The binder in this story covers a patch of a SnoaL-like domain-containing protein where a helical face runs into neighbouring loops. The helical part mixes arginines and glutamates with a few hydrophobic side chains and a glycine, while the loops offer an alanine, a glutamine, another arginine and stretches of backbone.

The target sequence: MSDVDVIAAHYAASDRGDLAGMLAPLTESSRWTEAAGFPYAGTYTGPEAVRVNVFEAIGRDWAQYRFTLSELVDAGSTVIGLGSYSGTHRVSGRSFTARVAHVWKLVDGRVDTFEQIVDSAPVLAALGEPA

The starting design, a 94-residue minibinder: GETPAERLLRSFAAVPPTPWSLKKASELAALETEEERRAFVRKYSPFDILAAAVEAKRRARAAGDEELLEKVRRLMELMPEGSLTREAVRVLLE

Here is the predicted structure of the unmutated complex.
Amino acid sequence: MSDVDVIAAHYAASDRGDLAGMLAPLTESSRWTEAAGFPYAGTYTGPEAVRVNVFEAIGRDWAQYRFTLSELVDAGSTVIGLGSYSGTHRVSGRSFTARVAHVWKLVDGRVDTFEQIVDSAPVLAALGEPA
Amino acid sequence: GETPAERLLRSFAAVPPTPWSLKKASELAALETEEERRAFVRKYSPFDILAAAVEAKRRARAAGDEELLEKVRRLMELMPEGSLTREAVRVLLE
């Protein structure tokens, strides 16, 4: 299975809401970075930290949260997923759409690093009005 | 210790009622048929279903509404077997 196929399977699991499938390519040393400016900004190591601090936290706070993949770029051991996030904040009731790039780097068919690059402005606006 | 499902439930249960969760609890309470329940599970993610179930349980507890609890149980049975979110709903209903 190629590295791009591993990441395609991750996105297919995401489309199904399959949390275990989404985490399957991660190891205990995988480093997962959520962009500065995103509400969940930080670097998380390993599948448990990613599950709790990213996927579960997003699921708790945002209704109908979805990544919609538009293009999957095969650059060998680097895979880039281009697409958009959408969702509705459960407290504010505001919805957003934001463009995103995911940069995946793999070693031995497993995720070494993940980096989210995202237009955070629509996401932050959906949390509430600026002061 | 606390299982992953118990921790997930505790995290979701700590969120107070929101306009979204109140609306979804009402939608859940209005489900009458298995077809409607299947449509609900297809439309909403597992995390959305968990959030709705937490609010439905709050409502059922306040009103003594056993029928609503049974609706939550029937919805849970349509969630993927072995999934963390289904297990969290099972814990909620204990």
């Amino acid at each position: 299975m190629s590295d791009v196929d591993v990441i395609a399977a991750h996105y297919a699991a995401s489309d199904r809401g399959d949390l275990a499938g989404m985490l399957a390519p991660l190891t205990e040393s995988s480093r997962w970075t959520e962009a500065a400016g995103f509400p969940y900004a930080g670097t998380y190591t390993g599948p448990e930290a990613v599950r709790v601090n990213v996927f579960e936290a997003i699921g708790r706070d945002w209704a109908q949260y979805r990544f919609t993949l538009s293009e999957l770029v095969d650059a060998g051991s680097t895979v880039i997923g281009l697409g958009s996030y959408s969702g509705t904040h459960r407290v504010s009731g505001r919805s957003f759409t934001a463009r995103v790039a995911h940069v995946w780097k793999l070693v031995d068919g497993r995720v070494d690093t993940f980096e989210q690059i995202v237009d955070s402005a629509p996401v932050l606006a959906a949390l509430g009005e600026p002061a | 210790g606390e299982t992953p499902a118990e921790r997930l439930l505790r995290s979701f249960a700590a969120v107070p009622p929101t306009p979204w969760s109140l609306k979804k609890a009402s939608e859940l309470a209005a489900l009458e048929t298995e077809e409607e329940r299947r449509a609900f599970v297809r439309k909403y993610s597992p995390f959305d279903i968990l959030a709705a179930a937490v609010e439905a349980k709050r409502r059922a507890r306040a009103a003594g509404d056993e029928e609503l609890l049974e609706k939550v149980r029937r919805l849970m049975e349509l969630m993927p077997e072995g999934s963390l979110t289904r297990e969290a709903v099972r814990v909620l209903l204990e």

Every structure and every effect on binding here is a computer prediction, not a measurement.

At the start, the binder's first helix lies against the target's helical face, and its fourth helix spans that face and the adjoining loops. Its second and sixth helices and a loop also touch the target. Each mutant is made from the best design so far, the incumbent, and is compared with it.

We begin with D to I at position 48, in the binder's fourth helix, which is predicted to impair binding severely. The original aspartate rests against the target's A63, hydrogen bonds to the backbone of Q64 and forms a salt bridge with R90. Isoleucine has neither a charge nor a side chain that can hydrogen bond, and the mutant cannot be placed reliably on the target. Losing those polar links is the likely cause, and D48 stays.

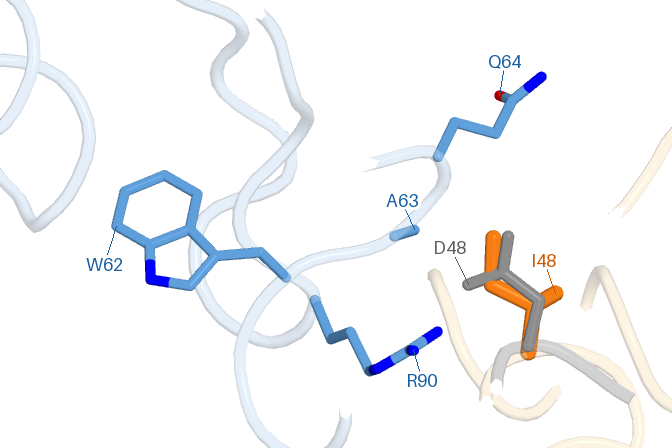
D to I at binder position 48, overlaid on the incumbent's pose, with the old side chain in gray, the new one in orange and the target's W62, A63, Q64 and R90 in blue. Only one of the repeated predictions is pictured each time, with dashes for its possible hydrogen bonds; some don't hold up in repeat predictions, and the text doesn't count them.

A turn along the same helix, A to E at position 51 scores far below the incumbent. The alanine only grazes the target's R90. A glutamate might look like a natural partner for that arginine, yet no dependable bound structure emerges. Perhaps the longer side chain lacks room, or a second negative charge disturbs the pairing between the binder's D48 and the target's R90. The alanine is kept.

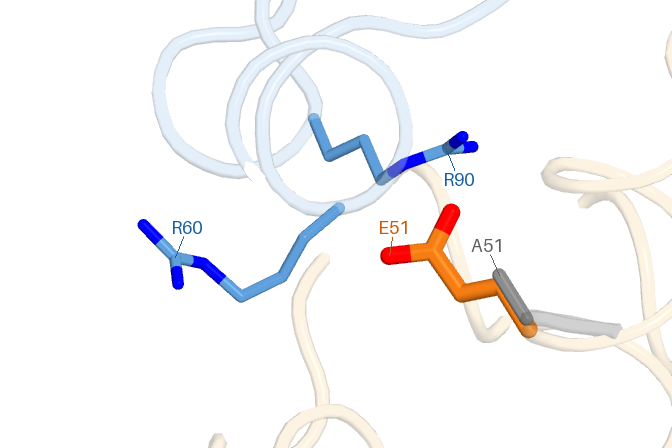
A to E at binder position 51, overlaid on the incumbent's pose beside the target's R60 and R90.

In the binder's second helix, W to Q at position 20 is predicted to diminish binding. Tryptophan lies against the target's A63, and glutamine keeps that contact while also reaching T88. Touching another residue is evidently not enough. A broad aromatic ring probably covers this loop surface better than a slim, flexible amide can, and the change is dropped.

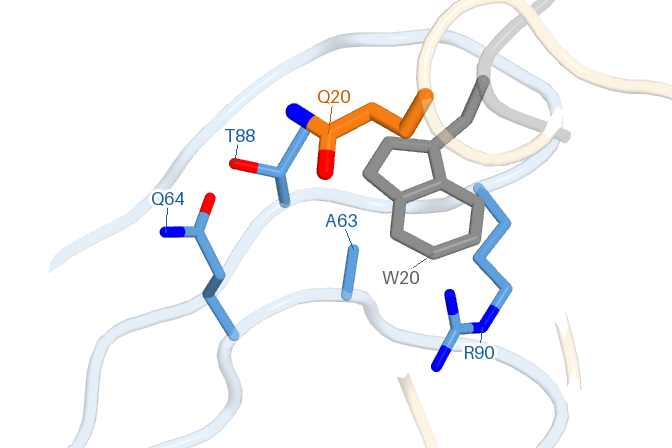
W to Q at binder position 20, with the target's A63, Q64, T88 and R90.

Changing L to V at position 84, in the sixth helix, leaves predicted binding about the same. The leucine leans on the target's R51, whereas the shorter valine merely brushes L19 and E56. Giving up the packing against R51 seems to cost little, which suggests that this contact is a minor one. The incumbent holds its place.

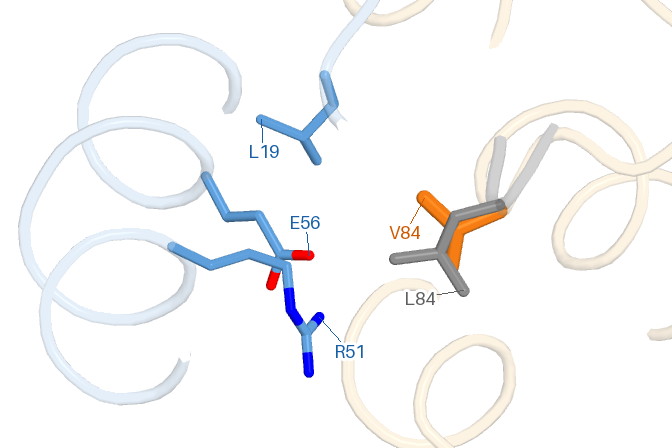
L to V at binder position 84, near the target's L19, R51 and E56.

Back in the fourth helix, D to L at position 48 is predicted to diminish binding sharply. Leucine branches at the same carbon as aspartate, so it is a closer match in shape than isoleucine. Even so, it cannot supply the salt bridge to the target's R90 or the hydrogen bond to the Q64 backbone, and the binder's placement becomes uncertain. Shape alone does not appear to be enough, and the aspartate remains.

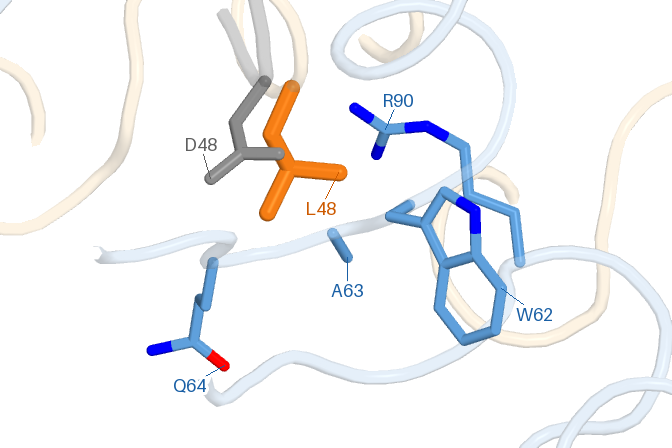
D to L at binder position 48, superimposed on the incumbent's pose with the target's W62, A63, Q64 and R90.

Next door, the mutant with F to A at position 47 scores far below the incumbent. The phenylalanine sits against F55, E56 and G59 on the target's helix. Because glycine has no side chain, it leaves a low spot where a large ring can approach the backbone. Alanine's methyl group presumably leaves that space empty, and the prediction no longer settles on a convincing complex. F47 is retained.

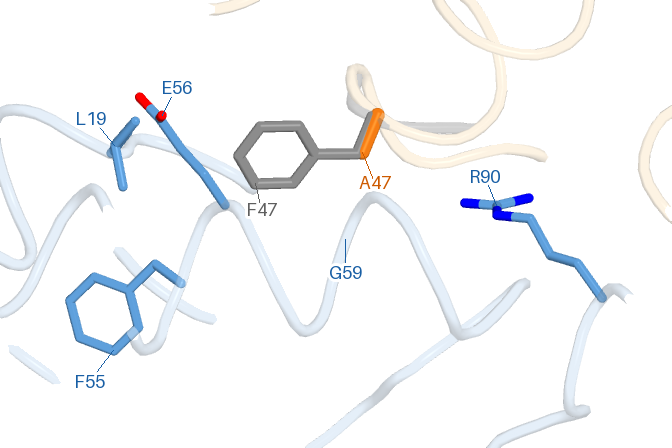
F to A at binder position 47, overlaid on the incumbent's pose among the target's L19, F55, E56, G59 and R90.

At the binder's C-terminus, E to R at position 94 is predicted to improve binding. Neither the glutamate nor the arginine makes lasting contact with the target, so the contacts do not explain the gain. Reversing the charge could affect long-range electrostatics or the end of the binder's own fold, though both are guesses. This mutant becomes the incumbent, and R94 is carried forward.

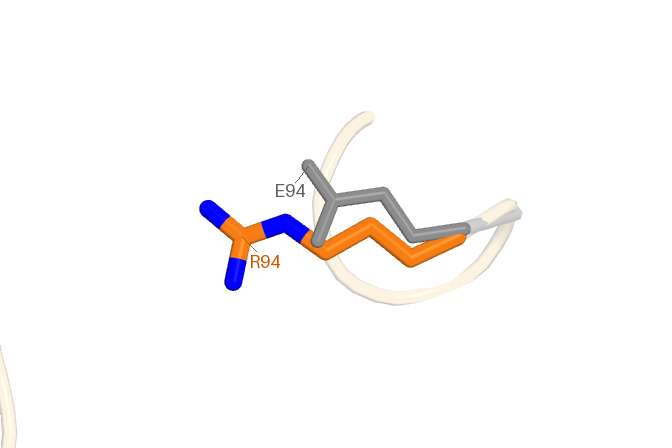
E to R at binder position 94, with no target residue near enough to draw.

On this new background, D to Y at position 48 is predicted to impair binding greatly. Tyrosine has a hydroxyl that can hydrogen bond, but it is uncharged and sits at the far end of a bulky ring. That is probably a poor substitute for a compact carboxylate that reaches both the target's R90 and its Q64 backbone. As with isoleucine and leucine, no trustworthy bound arrangement is found, and D48 stays.

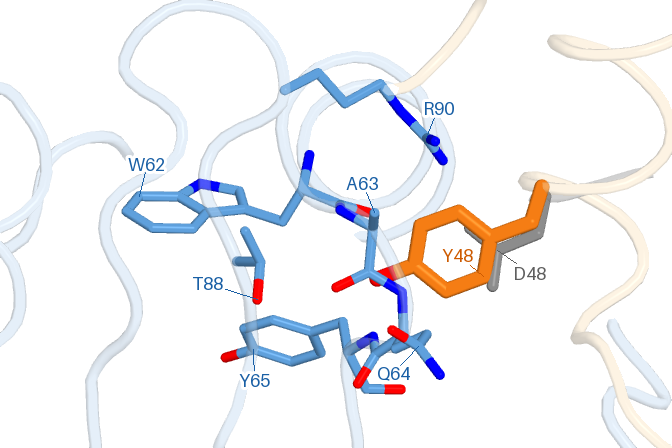
D to Y at binder position 48, laid over the incumbent's pose with the target's W62, A63, Q64, Y65, T88 and R90.

In the first helix, F to L at position 12 scores far below the incumbent. The phenylalanine covers the target's G59 and R60, and with leucine in its place the binder has no well-defined position on the target. Both side chains are hydrophobic, so the difference probably lies in size and shape: a flat ring can lie along a glycine and an arginine in a way that a branched chain cannot. The change is discarded.

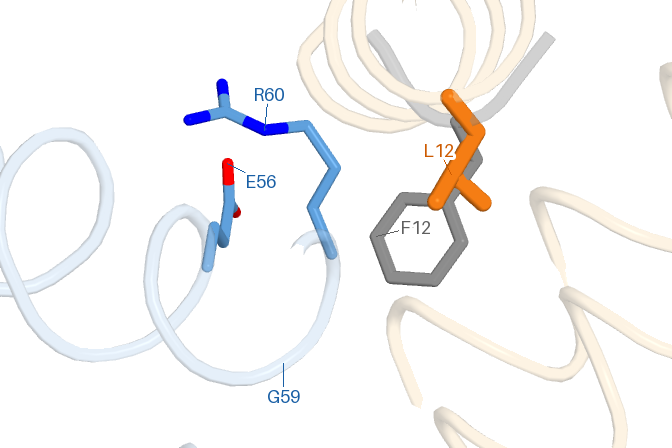
F to L at binder position 12, superimposed on the incumbent's pose beside the target's E56, G59 and R60.

A to V at position 52, in the fourth helix, is predicted to boost binding. Neither side chain touches the target consistently, but elsewhere the binder's R7 gains a salt bridge with the target's E48. The larger valine may adjust how the binder's helices fit together and so reposition the first helix, although that link is only an inference. The binder's V52 joins R94 in the incumbent.

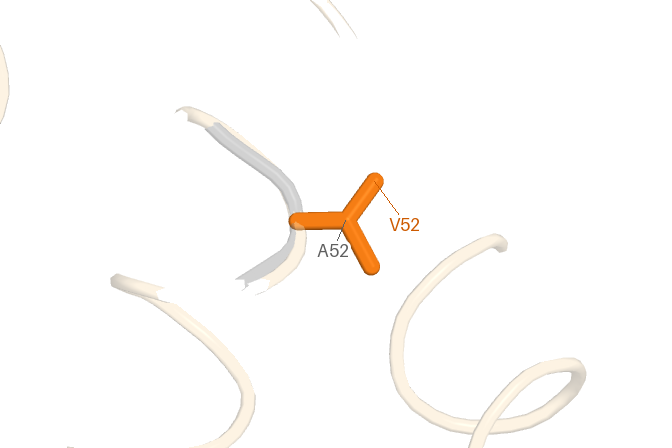
A to V at binder position 52, where no target residue is close enough to show.

With F to L at position 47, the design scores below the incumbent. Leucine still meets the target's G59 and picks up L19, but it gives up the ring's contacts with F55 and E56. The predicted penalty is milder than it is for alanine, as one would expect if a medium-sized hydrophobic side chain fills part of the space that phenylalanine occupies. The ring stays.

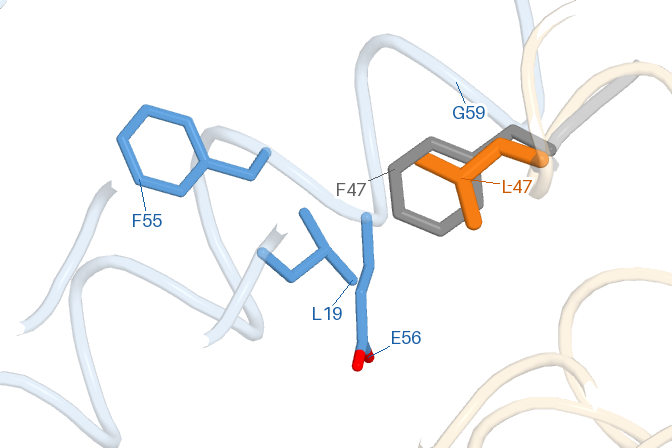
F to L at binder position 47, with the target's L19, F55, E56 and G59.

In the second helix, L to E at position 22 scores about level with the incumbent. Neither residue has a persistent partner on the target, which may be why even a switch from hydrophobic to charged makes so little difference. The change is not carried forward.

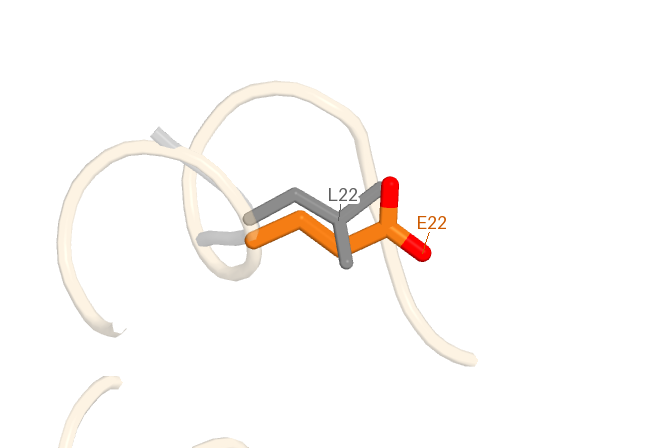
L to E at binder position 22, with no target residue within drawing range.

S to T at position 45, in the loop just before the fourth helix, is predicted to improve binding. Serine makes no stable contact with the target, whereas threonine nestles against its Q64. The neighbours join in: the binder's K43 gains a backbone hydrogen bond to Q64, and D48 now packs against that glutamine too. Threonine keeps the hydroxyl and adds a methyl group, which plausibly supplies extra packing surface and steadies the loop. The incumbent now carries T45, V52 and R94.

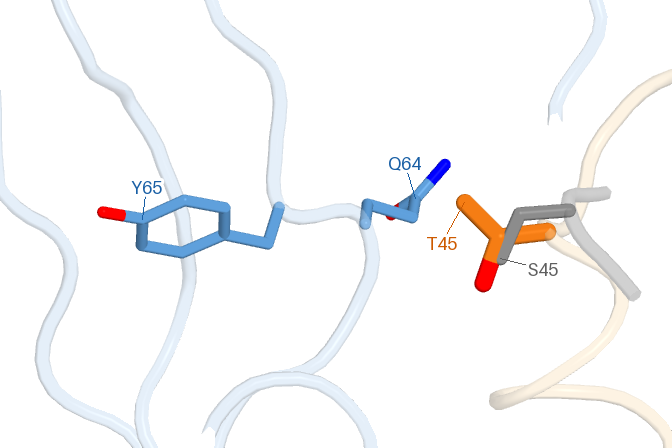
S to T at binder position 45, next to the target's Q64 and Y65.

Predicted binding is essentially unchanged by R to Q at position 7, in the first helix. In the incumbent, this arginine forms a salt bridge with the target's E48 but also sits near the positive charge of R51. Glutamine only skims the target's E48, R51 and V52. Removing an attraction and a repulsion together may roughly cancel out, and the result is a reason not to credit the earlier gain at binder position 52 to that salt bridge alone. R7 remains.

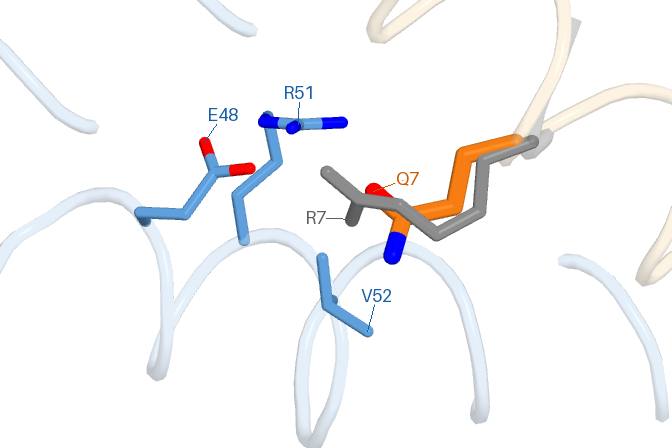
R to Q at binder position 7, with the target's E48, R51 and V52.

Farther along the fourth helix, R to V at position 59 scores on a par with the incumbent. The binder's arginine has no regular contact with the target, and neither does the valine, so there is no obvious interaction to lose or gain. The incumbent stays as it is.

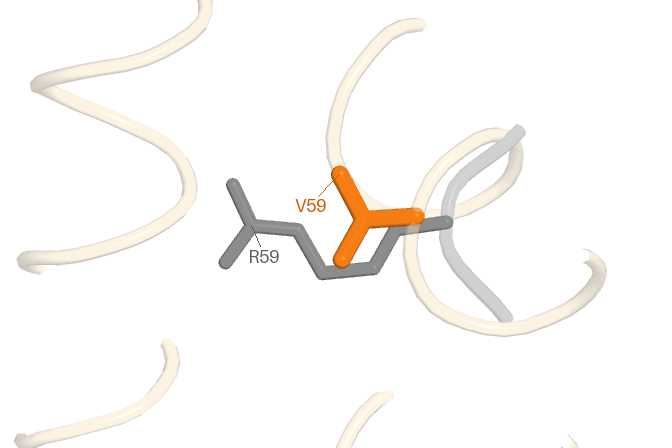
R to V at binder position 59, too far from the target for any of its residues to be drawn.

Near the start of the first helix, P to Y at position 4 is predicted to diminish binding. Proline makes only glancing contact with the target's R51, while tyrosine packs against it. Across the interface, the binder's W20 gains a backbone-to-backbone hydrogen bond with the target's R90, but D48 loses its packing against the target's Q64. The bulky ring may nudge the binder into a less favorable fit, or the helix may miss a proline in its first turn. P4 is kept.

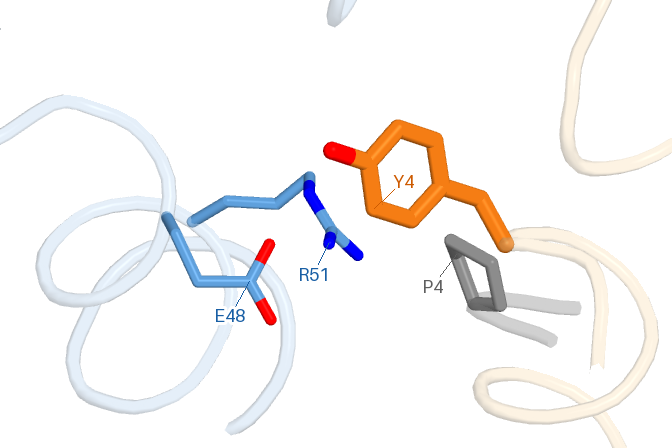
P to Y at binder position 4, beside the target's E48 and R51.

The best design overall therefore combines S to T at position 45, A to V at position 52 and E to R at position 94. It scores far above the starting design, and its interface is predicted with confidence.

Its sequence: GETPAERLLRSFAAVPPTPWSLKKASELAALETEEERRAFVRKYTPFDILAVAVEAKRRARAAGDEELLEKVRRLMELMPEGSLTREAVRVLLR

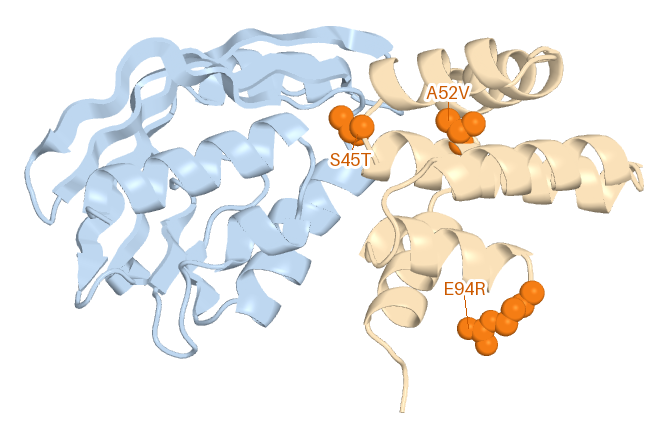
The whole final complex, with the target in pale blue, the binder in pale orange and the side chains that differ from the start as orange spheres.

So what does this target want from a binder? The predictions favor aromatic rings over its helical face around G59, with the binder's F47 reaching the target's F55 and E56, and the binder's F12 lying against R60. Leucine falls short at both positions. Against the target's loops, they favor an aspartate at binder position 48 to pair with R90 and the Q64 backbone, a tryptophan at position 20 to cover A63 and R90, and a threonine at position 45 to pack against Q64. Valine at binder position 52 and arginine at position 94 are also favored, apparently indirectly, while positions 7, 22, 59 and 84 each tolerate the one change tried.

The predictions argue against shrinking the aromatic side chains, replacing the binder's D48 with a hydrophobic or aromatic residue, or trading its P4 for a bulky tyrosine. They also favor keeping the small alanine at binder position 51 over a glutamate, however inviting the target's nearby arginine looks.